Q: A cysteine lies exposed on one helix of this site, next to a small hydrophobic patch. The target is the bacterial ribonuclease VapC: MKYVLDTNACIRILKGDAPSMLRKIVCVSTDNVIIPAIVRFELYYGAYKRSRSAETLNKLNDFLETFEHADMDSRVGEIAGKLRADLERKGQPVGPYDLLIGATAISLGCILITHNKREFSRIDNLVVEDWEE

The starting design is an 80-residue minibinder: MKSKSLRVLEILLALLEFLEDSDSEEKIVDYVKEVQDDIAEEDPDFPDFTEEEIRSMIKFFKNDKARKFVENLLKKYKEQ

Backbone model:
Amino acid sequence: MKYVLDTNACIRILKGDAPSMLRKIVCVSTDNVIIPAIVRFELYYGAYKRSRSAETLNKLNDFLETFEHADMDSRVGEIAGKLRADLERKGQPVGPYDLLIGATAISLGCILITHNKREFSRIDNLVVEDWEE
Amino acid sequence: MKSKSLRVLEILLALLEFLEDSDSEEKIVDYVKEVQDDIAEEDPDFPDFTEEEIRSMIKFFKNDKARKFVENLLKKYKEQ
């Protein structure tokens, strides 16, 4: 079973203050945990915005190197484009970064790990789990 | 009473320390169960890792980067 982490899930793991999150991540093979490029973008933005210390960036890089990477390719673009149009038609828009994260999970056949089930449940064909429950 | 995050990290520390000292997966599982029994005496509501979960954690920590990541989290708590 493979998982995609959203940005907040990564932040919670990095902080280490969410016990159920810690319990889950250490029981899953690192090969089965995927951090999408858009999530990596948000994590780097947060690190450069808050601190600029080499120590903070090294800790983030160590975390990101532990788990798998997924680039945003043309298939993710097509899925995200269709999802956005469908959601707008239903009057249920989703934030653009969350949409791309969800599209990545769908493209890879992965379960999305998120504490924001309310927003992500709007996306059809996306399986979500909340590891903070 | 200790936080649940601290309890999880105590179990991970015990596992990591014993990984360096033992070549037997079964001995590591037994040691982690002993640590959990000690935790249960102090916090009986804290959920135990199952034997299957402990074996999964052993696999997780065979990845050097995963071990380093968790060791950095533990270092933060030691400095408090």
């Amino acid at each position: 079973m493979k998982y995609v982490l959203d940005t907040n899930a990564c932040i919670r793991i990095l902080k280490g203050d969410a016990p159920s999150m810690l319990r889950k991540i250490v029981c899953v093979s690192t090969d089965n945990v995927i951090i999408p490029a858009i999530v990596r973008f948000e994590l780097y933005y947060g690190a450069y915005k808050r601190s600029r210390s080499a120590e903070t960036l090294n800790k983030l890089n160590d975390f990101l190197e532990t788990f798998e990477h997924a680039d945003m390719d043309s298939r993710v673009g097509e899925i995200a484009g269709k999802l956005r149009a469908d959601l707008e038609r239903k009057g249920q828009p989703v934030g653009p970064y969350d949409l791309l994260i969800g599209a990545t999970a769908i493209s890879l056949g992965c379960i999305l790990i998120t504490h924001n089930k309310r927003e992500f449940s709007r996306i059809d064909n996306l399986v979500v789990e909340d590891w903070e429950e | 009473m200790k936080s649940k995050s601290l309890r999880v990290l105590e179990i991970l520390l015990a596992l990591l320390e014993f990984l360096e000292d033992s070549d037997s997966e079964e001995k590591i599982v037994d040691y982690v169960k002993e640590v959990q029994d000690d935790i249960a005496e102090e916090d009986p509501d804290f959920p135990d890792f199952t034997e299957e979960e402990i074996r999964s954690m052993i696999k997780f920590f065979k990845n050097d980067k995963a071990r380093k990541f968790v060791e950095n989290l533990l270092k933060k708590y030691k400095e408090q």

How do they meet?

A: Binder helices 1 and 3 and a loop cover the target from D17 to T30, including that cysteine, C27. Helix 4 reaches target I13, F63 and E65. All structures and outcomes here come from computation, not laboratory measurement. Each variant makes swaps in the baseline, the best binder so far.

Q: What does T50S/S56L do?

A: It scores level with the baseline, which stays. Binder position 50 has no lasting target contact either way, and L56 rests against target C27 as the serine does.

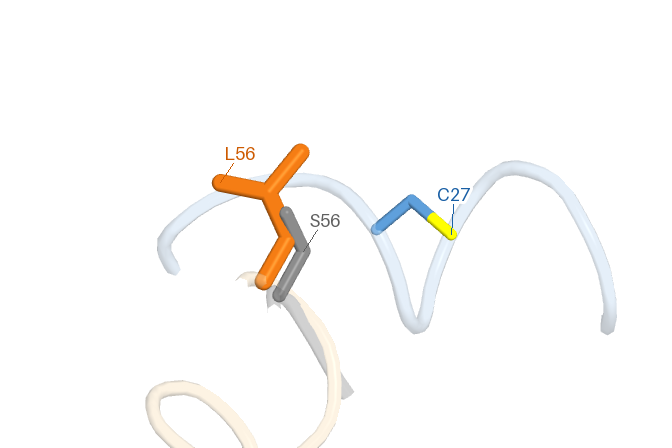
S56L beside target C27, with the old side chain gray, the new one orange and the target blue. Throughout, dashed lines are the polar contacts of just the one model drawn; the text counts only contacts that most of the models share.

Q: And S5A/N72H?

A: That scores far above the baseline and replaces it. Binder A5 gives up a hydrogen bond to the backbone of target D17 but touches both D17 and P19. Where binder N72 only grazes target D62, the larger histidine hydrogen-bonds to it and lies against target N58 and K59. Binder K75 also gains a salt bridge to target E55. Better anchoring of helix 4 may explain the gain, though neither swap is tested alone.

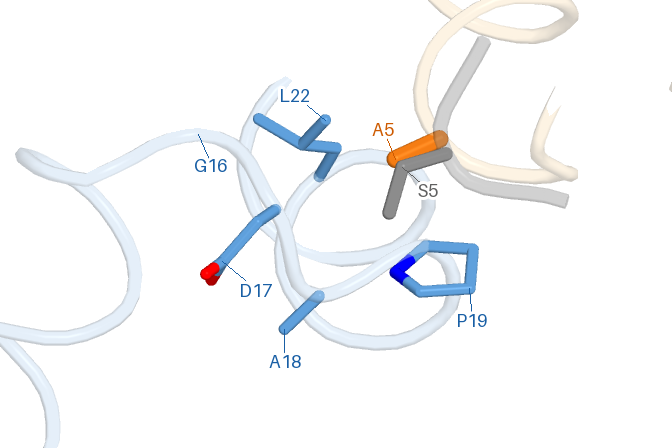
S5A near target D17 and P19.

Q: How about L9I/F60Q?

A: It is expected to hurt badly. In the baseline, binder L9 meets target L22, and F60 covers target V26, T30 and F67. The variant has no reliable predicted placement, perhaps because polar glutamine suits that largely hydrophobic patch poorly.

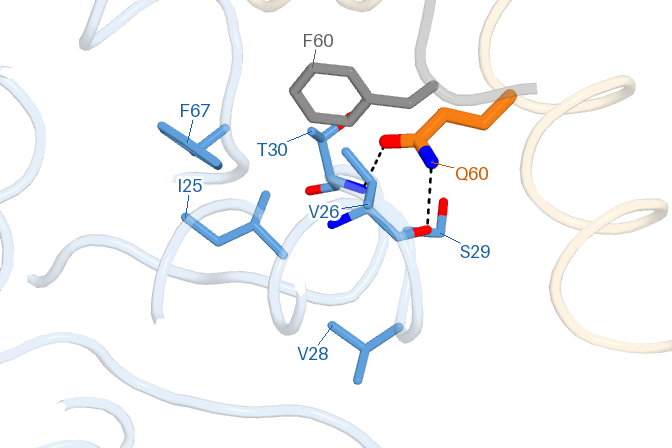
F60Q among target V26, T30 and F67.

Q: What happens with S56W/A66N?

A: It scores far below the baseline. Binder S56 touches target C27, and the backbone of A66 hydrogen-bonds to target T66. Larger side chains might crowd these spots, but the variant's position is too uncertain to tell.

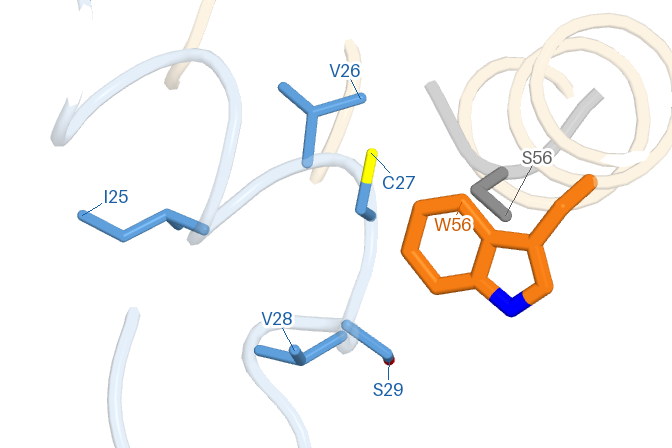
S56W near target V26 and C27.

Q: And K4M/L73E?

A: This pair also lands far below. Binder M4 keeps the contact with target P19. E73 trades leucine's contacts with target L14 and G16 for a salt bridge to target K59, while binder K68 and H72 each lose a contact. The new charge pair apparently cannot repay the lost packing.

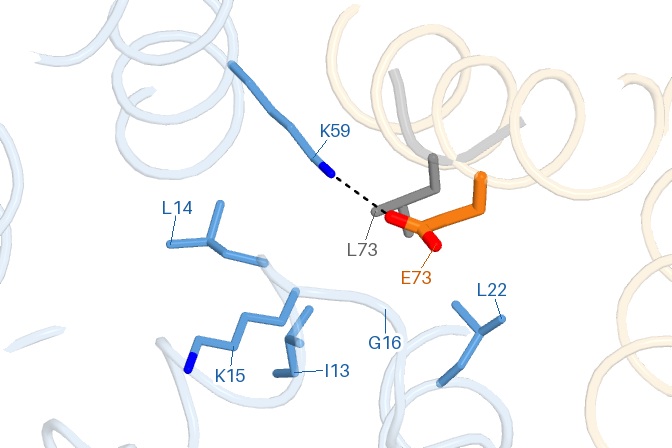
L73E among target L14, G16 and K59.

Q: What about S56K/K76E?

A: It is expected to help, and both swaps join the baseline. Binder K56 still touches target C27. K76 only brushes target K15, whereas E76 forms a salt bridge with target K59, which binder F69 now reaches too. An acid plausibly suits these target lysines better than another lysine does.

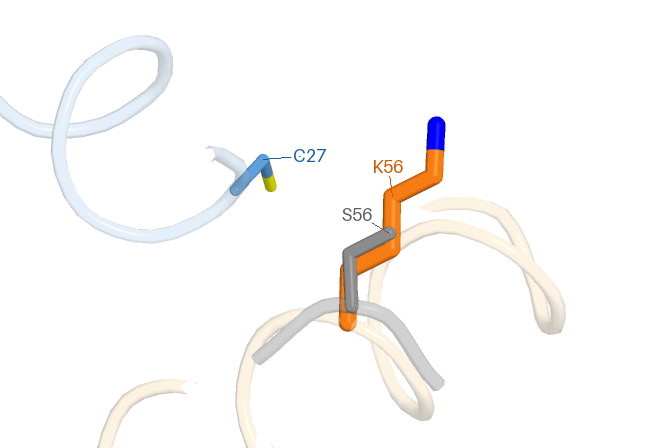
S56K beside target C27.

Q: How does F46L/E76K fare?

A: It scores far below the new baseline. Restoring binder K76 exchanges the bridge to target K59 for a hydrogen bond to the backbone of target K15. Binder position 46 loses its faint touch on target R23, and helix 1 rearranges its contacts, so both swaps may contribute.

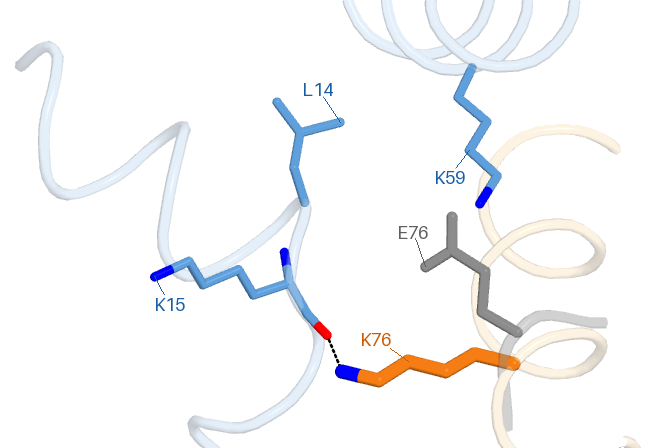
E76K near target K15 and K59.

Q: And K4E/K65A?

A: This is expected to hurt. Binder A65 stays against target E65 and T66 but cannot make lysine's salt bridges to target D62 and E65. Binder position 4 also lets go of target P19.

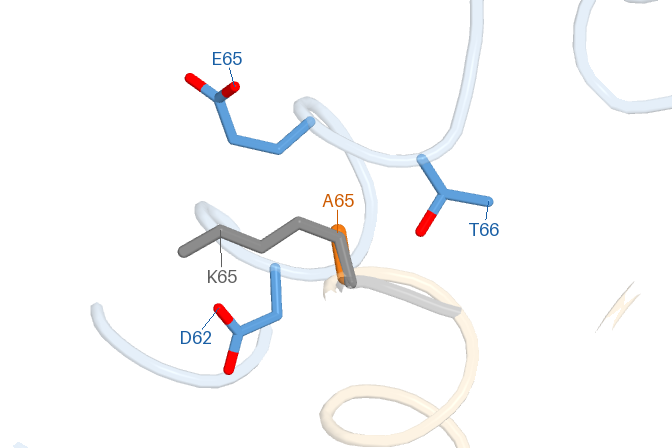
K65A facing target D62, E65 and T66.

Q: What about K4E/Y77H?

A: It comes out about even, so the baseline stays. Here binder E4 touches target P19 and pairs with target R23, and H77 hydrogen-bonds to the backbone of target G16, while binder V8 and D48 lose contacts. That K4E is tolerated here hints that K65A drives the previous loss.

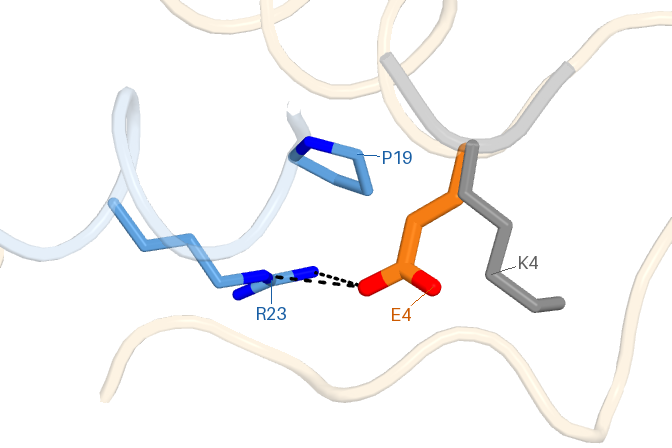
K4E beside target P19 and R23.

Q: What comes of A66L/F69W?

A: It falls far below the baseline. Binder L66 reaches target V26 but loses the backbone hydrogen bond to target T66. W69 keeps target I13 and F63, yet leaves L14, K59 and D62 for L22 and I25. The added bulk seems to reseat helix 4.

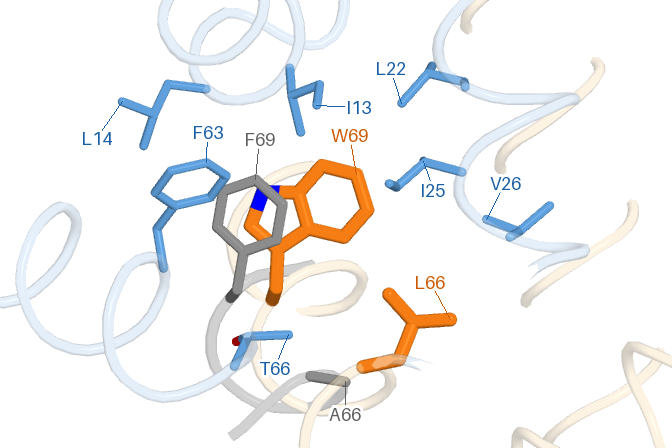
A66L/F69W among target I13, V26, F63 and T66.

Q: And K68H/L73N?

A: That is expected to hurt greatly. Binder H68 hydrogen-bonds to target D62, and N73 leaves target G16 to bond with the backbone of target K59. Binder N63 and K65 lose contacts, however, which may outweigh the new bonds.

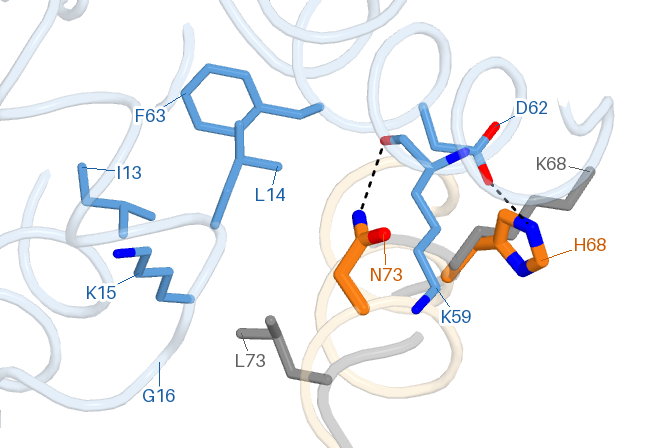
K68H/L73N near target G16, K59 and D62.

Q: How does M57F/F69N compare?

A: It scores far below, with no dependable arrangement on the target. In the baseline, binder M57 touches target V26, and F69 spans target I13, L14, K59, D62 and F63. A small, polar asparagine probably cannot fill that space, though M57F may share the blame.

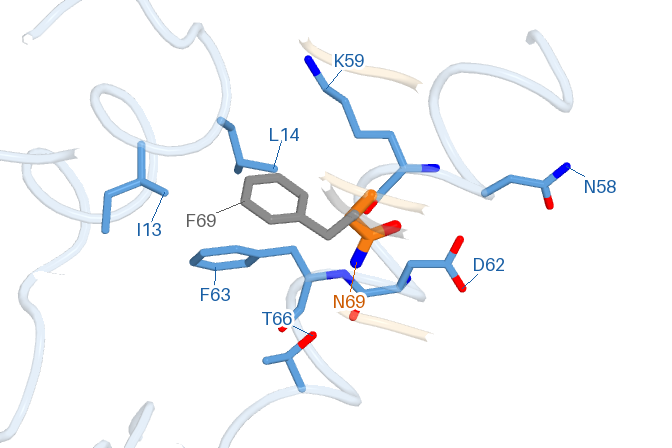
F69N overlaid on the baseline pose, near target I13, L14 and F63.

Q: What does E53Q/K65G do?

A: It is expected to hurt severely. The swaps remove the charges behind binder E53's bridge to target R23 and K65's bridges to target D62 and E65. Glycine can also loosen a helix. The modelled complex is too uncertain to show new contacts.

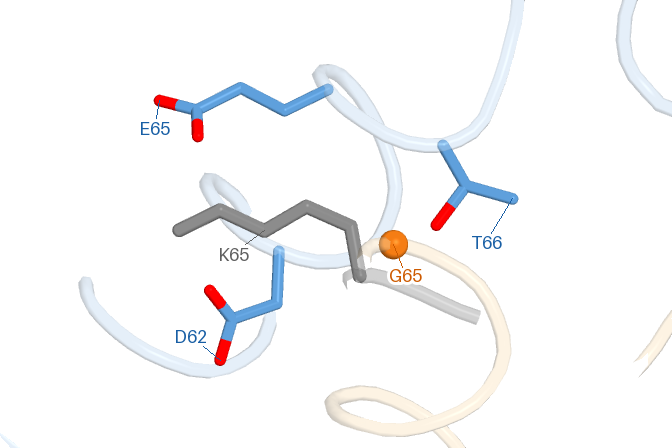
K65G overlaid on the baseline pose, facing target D62, E65 and T66.

Q: And A5K/E53A?

A: This scores far below the baseline too. Binder K5 touches target G16 and D17 but leaves P19, while A53 loses the bridge to target R23 and only skims C27. Both variants that neutralize binder E53 fare poorly, suggesting that its charge matters.

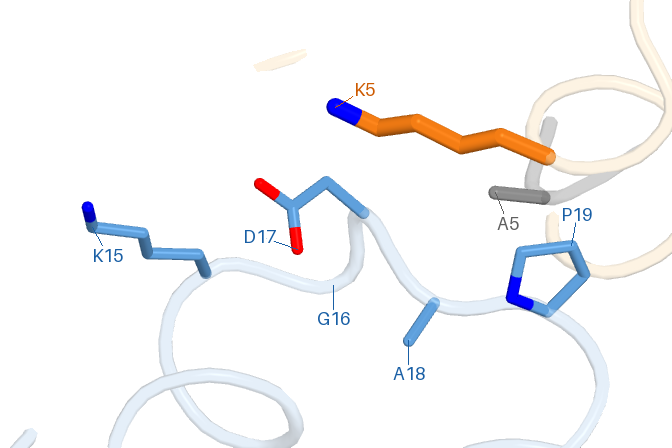
A5K near target G16, D17 and P19.

Q: How about L12I/F60T?

A: The pair is expected to hurt a great deal. Binder I12 scarcely reaches target V26, which the leucine sits against. T60 hydrogen-bonds to the target backbone at V26 and V28, apparently a poor exchange for the ring's spread over target I25, V26, T30 and F67.

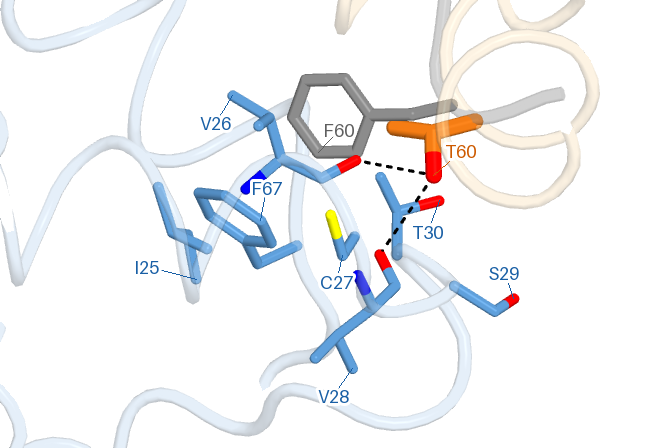
F60T among target I25, V26, V28, T30 and F67.

Q: What happens with M57K/F60M?

A: It ends up far below the baseline and cannot be placed reliably. Binder M57 and F60 both cover target V26. Putting a charge beside that valine while replacing a rigid ring with a flexible chain probably disrupts the hydrophobic cluster.

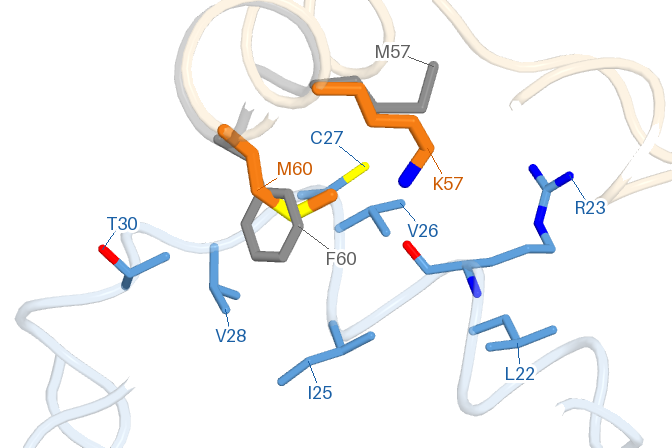
M57K/F60M overlaid on the baseline pose, around target V26 and T30.

Q: And K4Q/F49L?

A: It scores far below. Binder Q4 loses target P19, and L49 keeps target R23 but no longer reaches C27. The binder shifts, pulling its V8 off target P19 and L22. The ring of binder F49 may help fix the orientation.

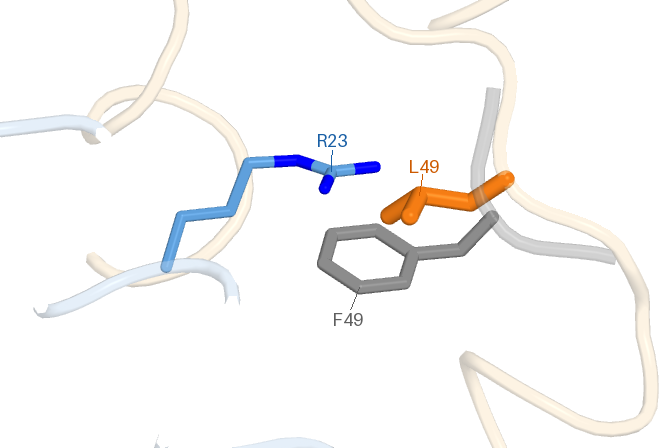
F49L beside target R23, with the old binder overlaid on the new pose.

Q: Which design is best overall?

A: The one carrying S5A/S56K/N72H/K76E, which scores far above the start and has a confidently predicted interface: MKSKALRVLEILLALLEFLEDSDSEEKIVDYVKEVQDDIAEEDPDFPDFTEEEIRKMIKFFKNDKARKFVEHLLKEYKEQ

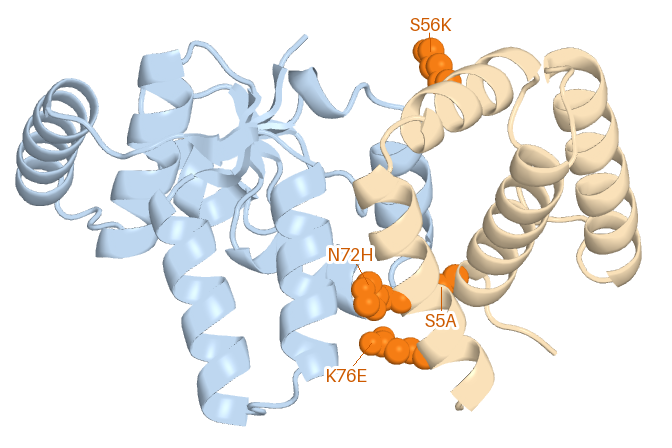
The whole complex, with the target pale blue, the binder pale orange and the S5A/S56K/N72H/K76E side chains as orange spheres.

Q: So what does this target want from a binder?

A: Since the swaps come in pairs, individual roles are inferred. The predictions favor a hydrophobic center: binder L12, M57 and F60 around target V26, F49 against target R23 and C27, and F69 over target I13, L14 and F63. Along helix 1, they favor a small A5 by target D17 and P19, with nonpolar V8 and L9 on target L22.

Around that center, they favor complementary polar side chains: an acid at binder 53 for target R23, lysine at 65 for target D62 and E65, histidine at 72 for target D62, and an acid at 76 for target K59. Binder positions 50 and 77 appear more forgiving, and 56 accepts serine, leucine or lysine.

They disfavor replacing the binder's phenylalanines at 49, 60 and 69, making L73 polar, enlarging A66 or removing those salt bridges. A new hydrogen bond or charge pair is not expected to help here when it costs hydrophobic packing.